Client: The target is an SNF2-related helicase from the Pseudomonas syringae group, possibly just one domain of it. Its sequence is: MPADDMGLDKTRQAVIAAGIRAQGKPVLVIVLNSLIINWQREILMVFPQAQIAMQTVDANAGWIIVNYERLGDFVMHANRFAVMVIDKAH

The starting binder is a nanobody: QVQLVETGGGLVQAGGSLRLSCAASGRSVSDLYVAWFRQAPGTEREFVALIIEGGVALYADSVKGRFVISRDNDKNMAYLQMNSLKSEDTAIYYCGALPRDDIAVANEPDGYDYWGQGTQVTVSS

Modelled complex:
């Protein structure tokens, strides 16, 4: 069991919790642009077969990662997400 | 501390409109994730709408296209415009605020630290 480091462990813990809570339904992750790649890596470390869409909507994606500034471009699909995760920088 | 007060509830006929207001104090609404939830008797609080940074709004399926969430940073207010109301919209409506210190699950009530007292909306036929 990894030690709980305040910054790094929180992302991994959030990925595990969001995945379990979503029960196979899509997860929306809203982050700063600088964190998109980190979130992609963390999701794949926990769920290596995850289908991830970045900055776009894909009907087959289980995880959609967008930055705050691009949310308006996605014709708000919040009604399709079982879980919405918001990560403020830090 | 953040205090939230809902107003604008009442009795309205099906097909009608109502605007709820959420007055915030203690912190700027621009620094919060403000959401509306609702609770009908015998049910858990359910997500209705969320407004986040940049003014972007997210909605539950059951209200999309009928409800509009917004905020006014100068007045430190959030709003829920409810149109085409149905009897199943009858509930106590709560505004909630999310702390911005950490990763949060925004469409579940357990992630919210601050709540108003609620305002009753009753939709009659």
């Amino acid at each position: 069991m990894p030690a709980d480091d305040m910054g790094l462990d929180k992302t991994r813990q959030a990925v595990i919790a969001a995945g379990i809570r979503a029960q196979g339904k899509p997860v929306l992750v809203i982050v700063l642009n600088s964190l998109i790649i980190n979130w992609q890596r963390e999701i794949l470390m926990v769920f290596p077969q995850a289908q991830i869409a970045m900055q776009t909507v894909d009907a087959n994606a289980g995880w959609i990662i967008v930055n705050y500034e691009r949310l308006g471009d996605f014709v708000m699909h919040a009604n399709r997400f079982a879980v919405m995760v918001i990560d403020k920088a830090h | 501390q953040v205090q939230l007060v809902e107003t604008g509830g009442g009795l309205v006929q099906a097909g009608g409109s109502l605007r709820l207001s959420c007055a915030a104090s203690g912190r700027s609404v621009s620094d919060l994730y403000v959401a509306w939830f609702r609770q009908a008797p015998g049910t858990e609080r359910e997500f209705v709408a969320l407004i986040i940074e940049g003014g972007v709004a997210l909605y539950a399926d059951s209200v999309k296209g009928r409800f509009v969430i917004s905020r006014d940073n100068d007045k430190n207010m959030a709003y829920l415009q409810m149109n085409s109301l149905k009897s199943e919209d009858t509930a106590i409506y709560y505004c909630g605020a999310l702390p911005r210190d950490d990763i949060a699950v925004a469409n579940e009530p357990d992630g919210y630290d601050y709540w108003g007292q609620g305002t009753q909306v009753t939709v009659s036929s």

Where do they meet?

Consultant: Every structure and outcome here is computed, and none comes from an assay. Numbering runs sequentially along each chain, without an antibody scheme.

The site includes a target strand from V83 to D87, flanked by loop residues A82 and K88. Helices contribute K10, R21, W39, Y68 and L71, among others. The binder's CDR3 runs along the strand, with A104 and A106 making backbone hydrogen bonds to target I86 and M84. Binder I103 rests against target K10, W39 and D87, while CDR2 covers target Y68 and L71.

Each candidate is compared with the working design, the best so far, beginning with this starting sequence.

Client: How does predicted affinity change with D to N at position 102?

Consultant: It holds steady. In CDR3, D102 forms a salt bridge with target K10. The neutral amide gives that up and only grazes K10 and target I86 to K88, so the bridge appears dispensable. We keep the starting design.

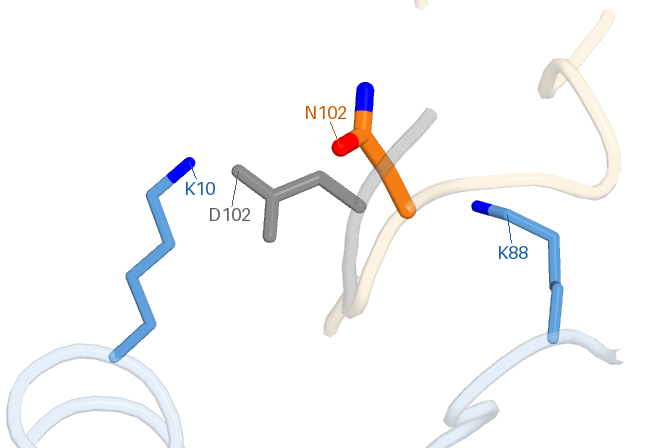
D to N at position 102 beside target K10 and K88, with the old side chain gray, the new one orange and target residues blue. These views use one predicted model apiece and draw its polar contacts as dashes; the description keeps to bonds found in a majority of the models.

Client: Weaker or stronger: the binder with E to I at position 53?

Consultant: Neither, by prediction. This CDR2 glutamate lies against target Y68, whereas isoleucine leans on target K88. One contact seems to replace another of similar value, and E53 stays.

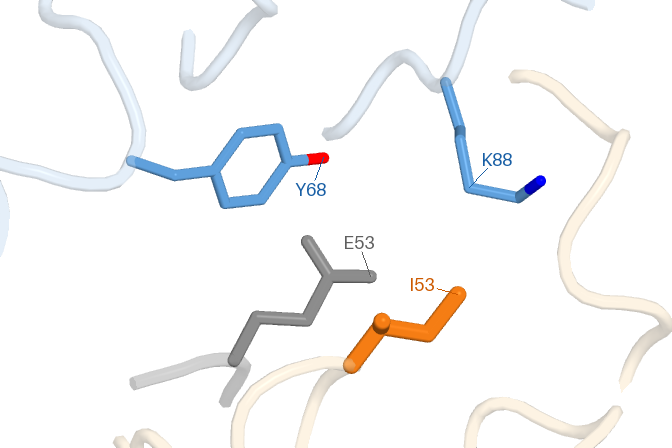
E to I at position 53, with target Y68 and K88.

Client: Assume E to M at position 53 instead. Is binding predicted to drop?

Consultant: No, it's predicted to stay level. Methionine trades target Y68 for A89. Elsewhere, binder D102 gains a backbone hydrogen bond to target K88, and binder D110 a salt bridge to target R21. The contacts don't explain why these additions bring no benefit. We leave it out.

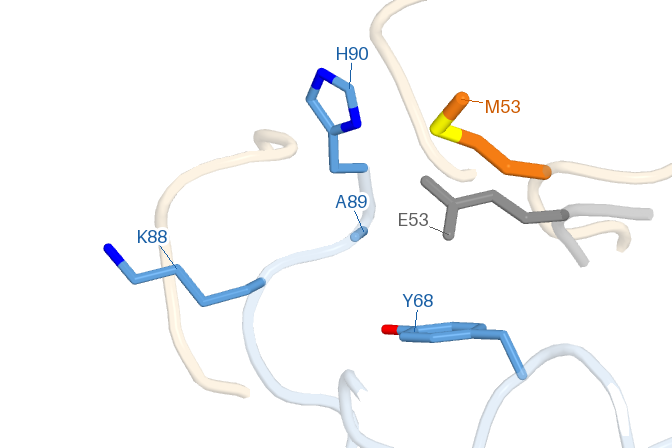
E to M at position 53, with target Y68, K88, A89 and H90.

Client: What happens to predicted affinity with N to Y at position 107?

Consultant: It falls. N107, in CDR3, hydrogen-bonds to the backbone of target A82 and M84 and nestles against V83 and M84. The tyrosine version yields no reliable bound structure, so I can only infer that a rigid ring fits poorly there. N107 stays.

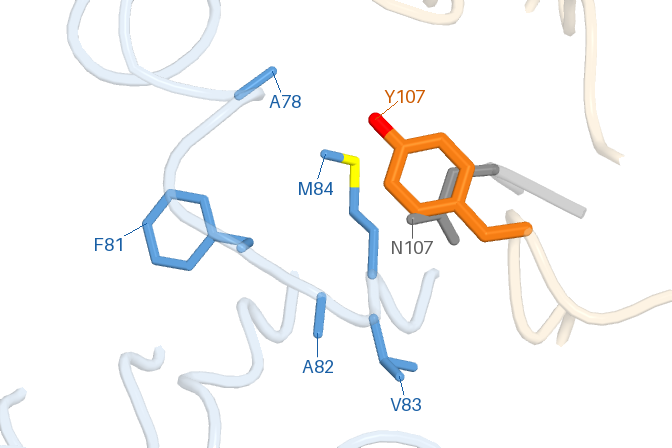
N to Y at position 107, with target A78, F81, A82, V83 and M84.

Client: Weaker or stronger with both R to Q at position 100 and N to M at position 107?

Consultant: Neither, in the predictions. In CDR3, R100 puts a positive charge near target K88, and glutamine keeps the contact without that charge. Methionine loses asparagine's hydrogen bonds but lies against target R21, A82 and V83. Binder Y33 also reaches target Y68, and binder I103 reaches target T11. Gains and losses may cancel, and we adopt neither substitution.

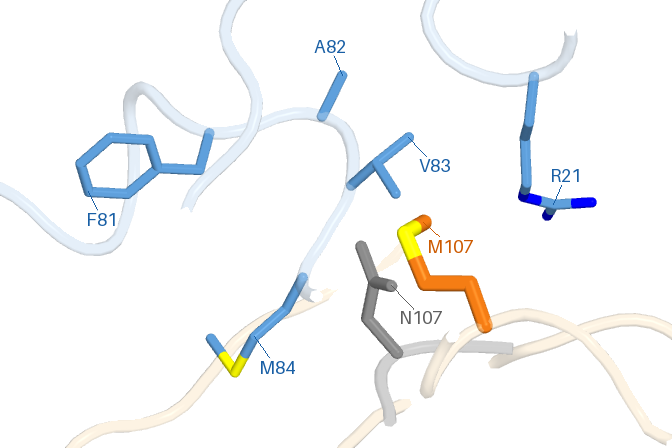
N to M at position 107, with target R21, F81, A82, V83 and M84.

Client: Suppose we make R to E at position 100. Should we expect binding to drop?

Consultant: No, it's expected to stay level. Reversing the charge could attract target K88, but glutamate hardly reaches it, while binder I52 picks up target Y68. Charge here seems to matter little, and the working design is unchanged.

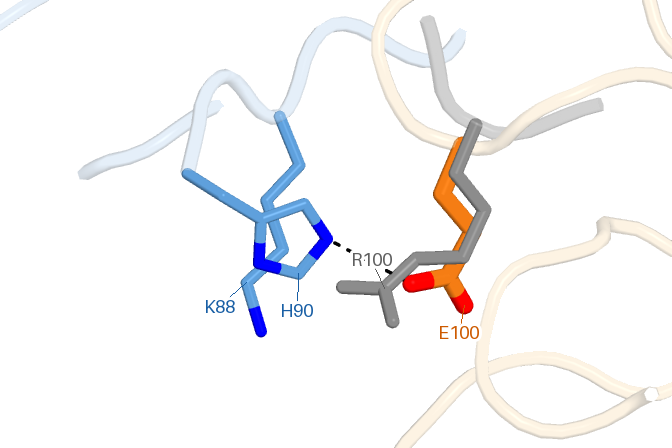
R to E at position 100, with target K88 and H90.

Client: Describe the effect of R to K at position 100 together with V to L at position 105.

Consultant: Predicted affinity rises. Lysine stays positive but only brushes target K88. In CDR3, V105 scarcely meets target V83 and M84, whereas the longer leucine settles against A17, V83 and V85. Binder L58 and I103 gain contacts with target L71 and T11 respectively, and binder K64 hydrogen-bonds to the backbone of target V75.

Filling a hydrophobic space between helix and strand is a plausible cause, but neither substitution appears alone, so the credit belongs to the pair. Both enter the working design.

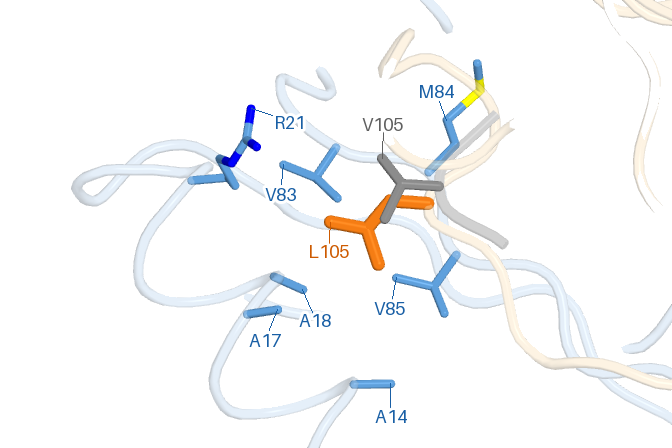
V to L at position 105, with target A14, A17, A18, R21, V83, M84 and V85.

Client: Weaker or stronger with E to F at position 108?

Consultant: Stronger, by prediction. This CDR3 glutamate forms a salt bridge with target R21. Phenylalanine gives it up and lies against both R21 and target V83. An aromatic face can interact favorably with arginine while covering a hydrophobic neighbor, which probably outweighs the charge pair. F108 is carried forward.

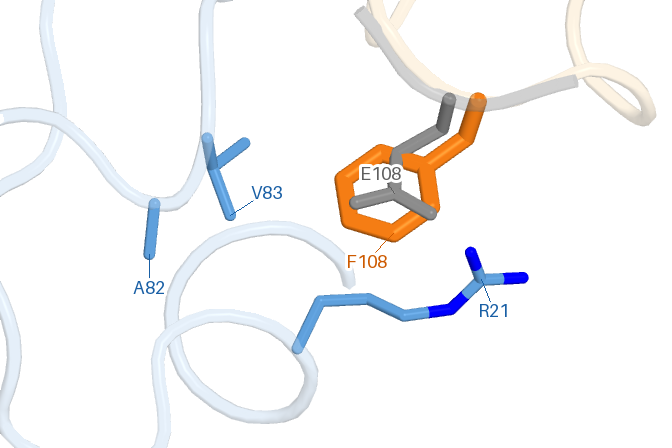
E to F at position 108, with target R21, A82 and V83.

Client: Assume V to I at position 56. Is binding predicted to drop?

Consultant: No, it's predicted to stay level. Both side chains rest on target L71 from CDR2, so the extra carbon seems to add little. Binder K100 and D102 gain contacts with target K88, without an overall benefit. We keep valine.

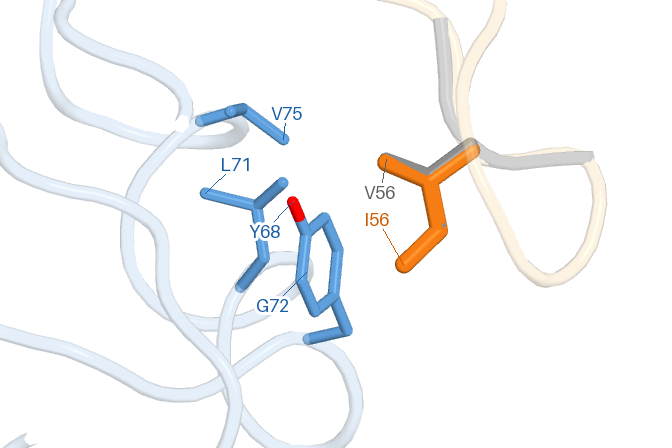
V to I at position 56, with target Y68, L71, G72 and V75.

Client: How does predicted affinity respond to N to D at position 107?

Consultant: It falls. Aspartate still sits against target V83 and M84 and bonds to the M84 backbone, but the bond to A82 disappears. Unlike asparagine, its side chain cannot donate a hydrogen bond to a carbonyl, which may be the reason. Binder L105 also shifts from target R21 to A18, and binder E53 loses a salt bridge it makes with target K88 in the working design. N107 remains.

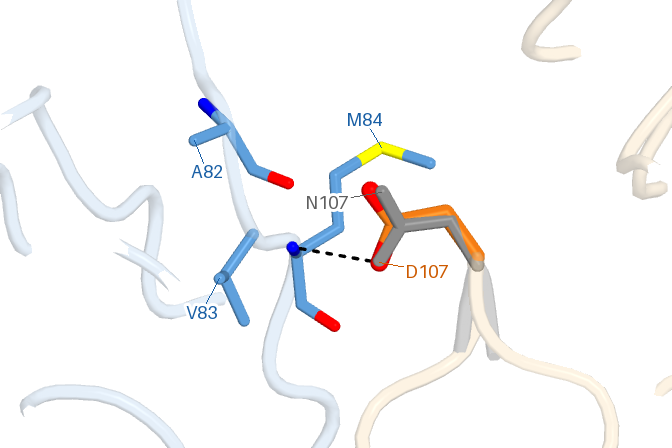
N to D at position 107, with target A82, V83 and M84.

Client: Weaker or stronger with A to G at position 104?

Consultant: Weaker, the predictions say. The backbone hydrogen bond to target I86 survives, and binder K100 gains contact with target K88, but binder L105 loses target R21. Glycine's flexibility may make this stretch of CDR3 costlier to hold against the strand. We keep alanine.

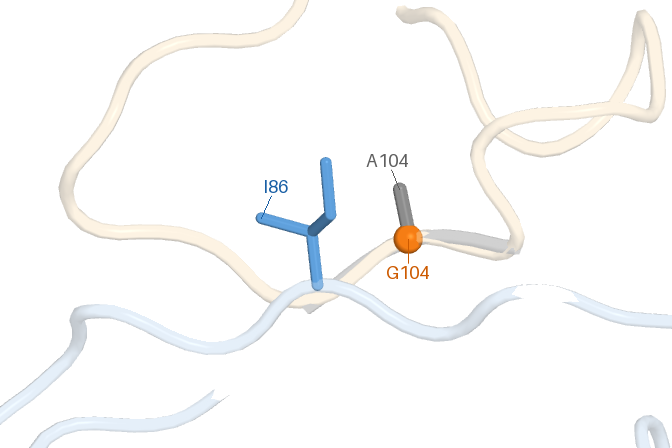
A to G at position 104, with target I86.

Client: Suppose we introduce N to H at position 107. Is binding expected to drop?

Consultant: Yes, it's predicted to drop sharply. No trustworthy bound arrangement emerges to compare with asparagine's bonds to target A82 and M84. Histidine can donate hydrogen bonds, so the trouble may be its ring, as with tyrosine. We discard it.

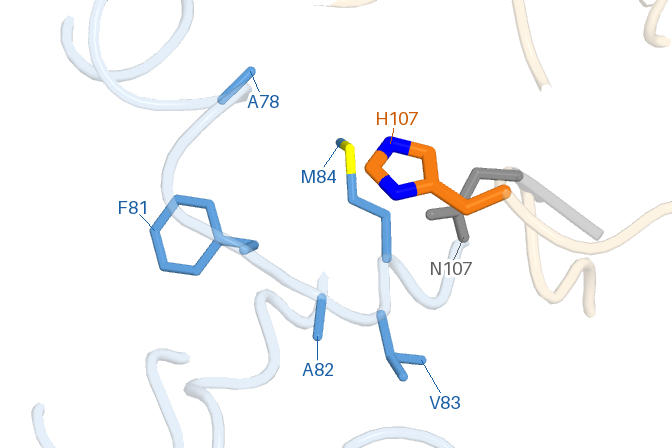
N to H at position 107, with target A78, F81, A82, V83 and M84.

Client: Describe the change from Y to V at position 33.

Consultant: Predicted affinity rises. In the working design, this CDR1 tyrosine touches target I86 and K88, while valine touches only I86. Binder D102 gains a backbone hydrogen bond to target K88 and binder I103 reaches target A14, though binder E53 leaves target Y68. The smaller side chain may give CDR3 room to settle. V33 joins the working design.

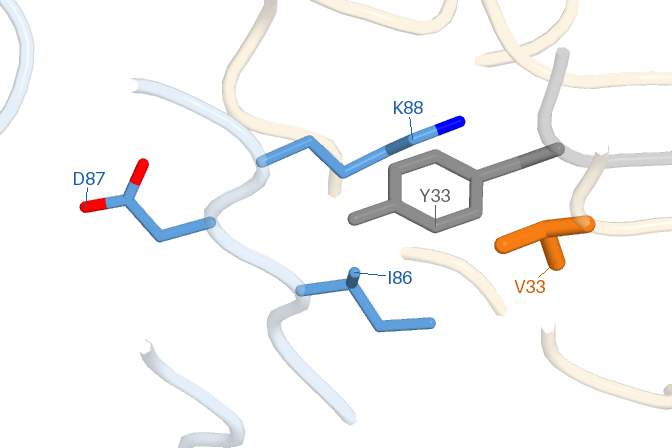
Y to V at position 33, with target I86, D87 and K88.

Client: Weaker or stronger with D to Y at position 31 plus F to S at position 108?

Consultant: Predicted to be much weaker. In CDR1, D31 only skims target K88, and tyrosine makes a hydrogen bond to it involving backbone. Serine touches and hydrogen-bonds to target R21 but lacks phenylalanine's contact with V83. Losing the ring may be costly, although this pair cannot separate the effects. Neither is kept.

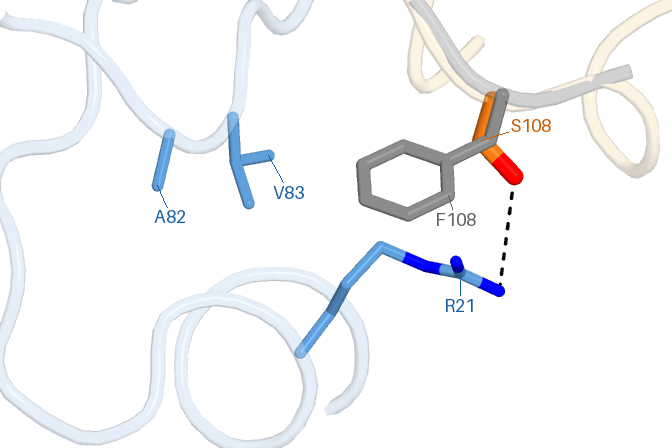
F to S at position 108, with target R21, A82 and V83.

Client: Assume F to P at position 108 alone. Is binding predicted to drop?

Consultant: Yes, and by a lot. Proline meets target R21 but misses V83. Binder I103 loses target A14, while binder L58 gains target A78. Proline lacks the aromatic face and constrains the backbone, and either could contribute. F108 stays.

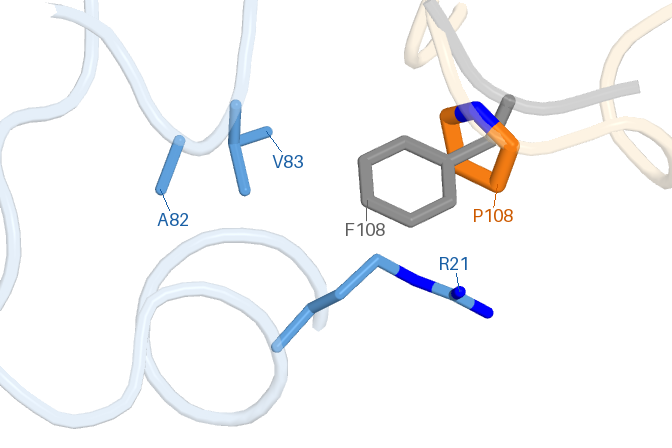
F to P at position 108, with target R21, A82 and V83.

Client: What does F to V at position 108 do to predicted affinity?

Consultant: It falls steeply. Valine also retains target R21 without reaching V83, and binder D102 loses its backbone bond to target K88. Hydrophobicity alone seems insufficient, and phenylalanine's reach and flat shape probably matter. We keep F108.

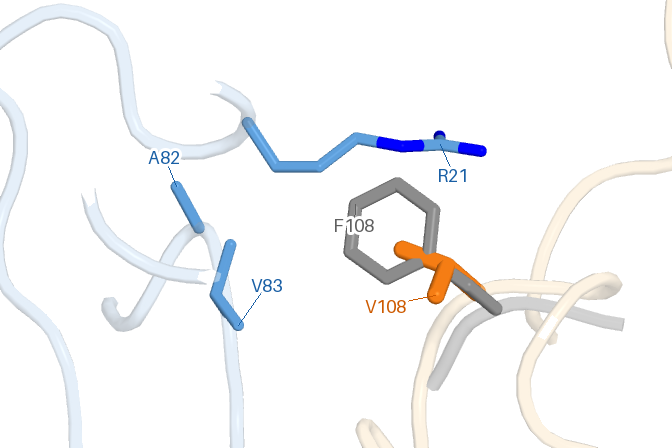
F to V at position 108, with target R21, A82 and V83.

Client: Weaker or stronger with D to L at position 102 and F to W at position 108?

Consultant: Weaker, as modelled. Leucine keeps the backbone bond to target K88 but cannot form the salt bridge with K10. Tryptophan stays on target R21 and trades the V83 contact for a hydrogen bond to the A82 backbone. Binder I103 also loses target A14. Either substitution could be responsible, and both are left out.

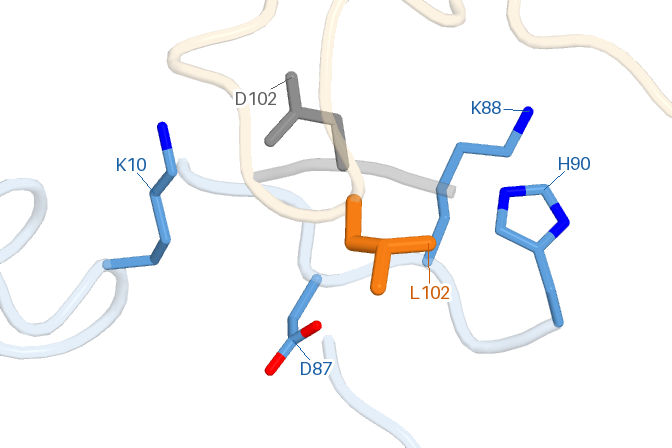
D to L at position 102, with target K10, D87, K88 and H90.

Client: Suppose we make D to E at position 102. Is binding predicted to drop?

Consultant: No, it's predicted to stay level. Glutamate preserves the backbone bond to target K88 but loses the K10 salt bridge, despite keeping the charge. As with asparagine, that bridge seems to contribute little. D102 stays.

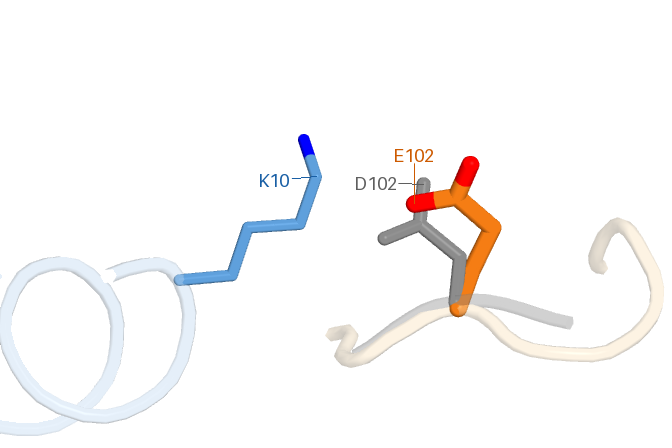
D to E at position 102, with target K10.

Client: Which design comes out best overall?

Consultant: The one carrying Y to V at position 33, R to K at position 100, V to L at position 105 and E to F at position 108. It is predicted to bind far better than the starting design, with a confidently modelled interface. Its sequence is: QVQLVETGGGLVQAGGSLRLSCAASGRSVSDLVVAWFRQAPGTEREFVALIIEGGVALYADSVKGRFVISRDNDKNMAYLQMNSLKSEDTAIYYCGALPKDDIALANFPDGYDYWGQGTQVTVSS

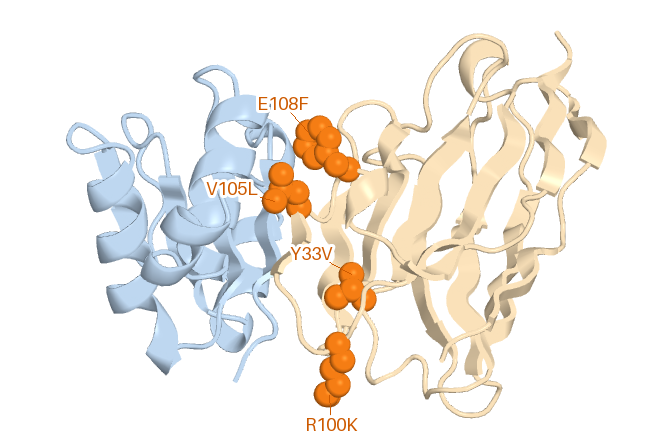
The whole final complex, with the target pale blue, the binder pale orange and side chains that differ from the start as orange spheres.

Client: What does this target want from a binder?

Consultant: The predictions favor a CDR3 laid along the target strand, with backbone bonds from binder positions 102, 104 and 106 to target K88, I86 and M84. They prefer alanine to glycine at 104, and an asparagine at 107 that bonds to the backbone of target A82 and M84.

Around that core, they favor phenylalanine at 108, spanning target R21 and V83, and a compact valine at 33 on target I86. Leucine at 105 fills the space by target A17, V83 and V85, though its support comes only in combination with K100. Binder I103 against target K10 and W39, and the hydrophobic CDR2 contacts around target L71, persist in the final model, but their contribution is not isolated.

Binder positions 53, 56, 100 and 102 tolerate some variation, and neither adding nor keeping a salt bridge guarantees better predicted binding. The substitutions to avoid are glycine at 104, aspartate or an aromatic ring at 107, and short side chains such as proline or valine at 108.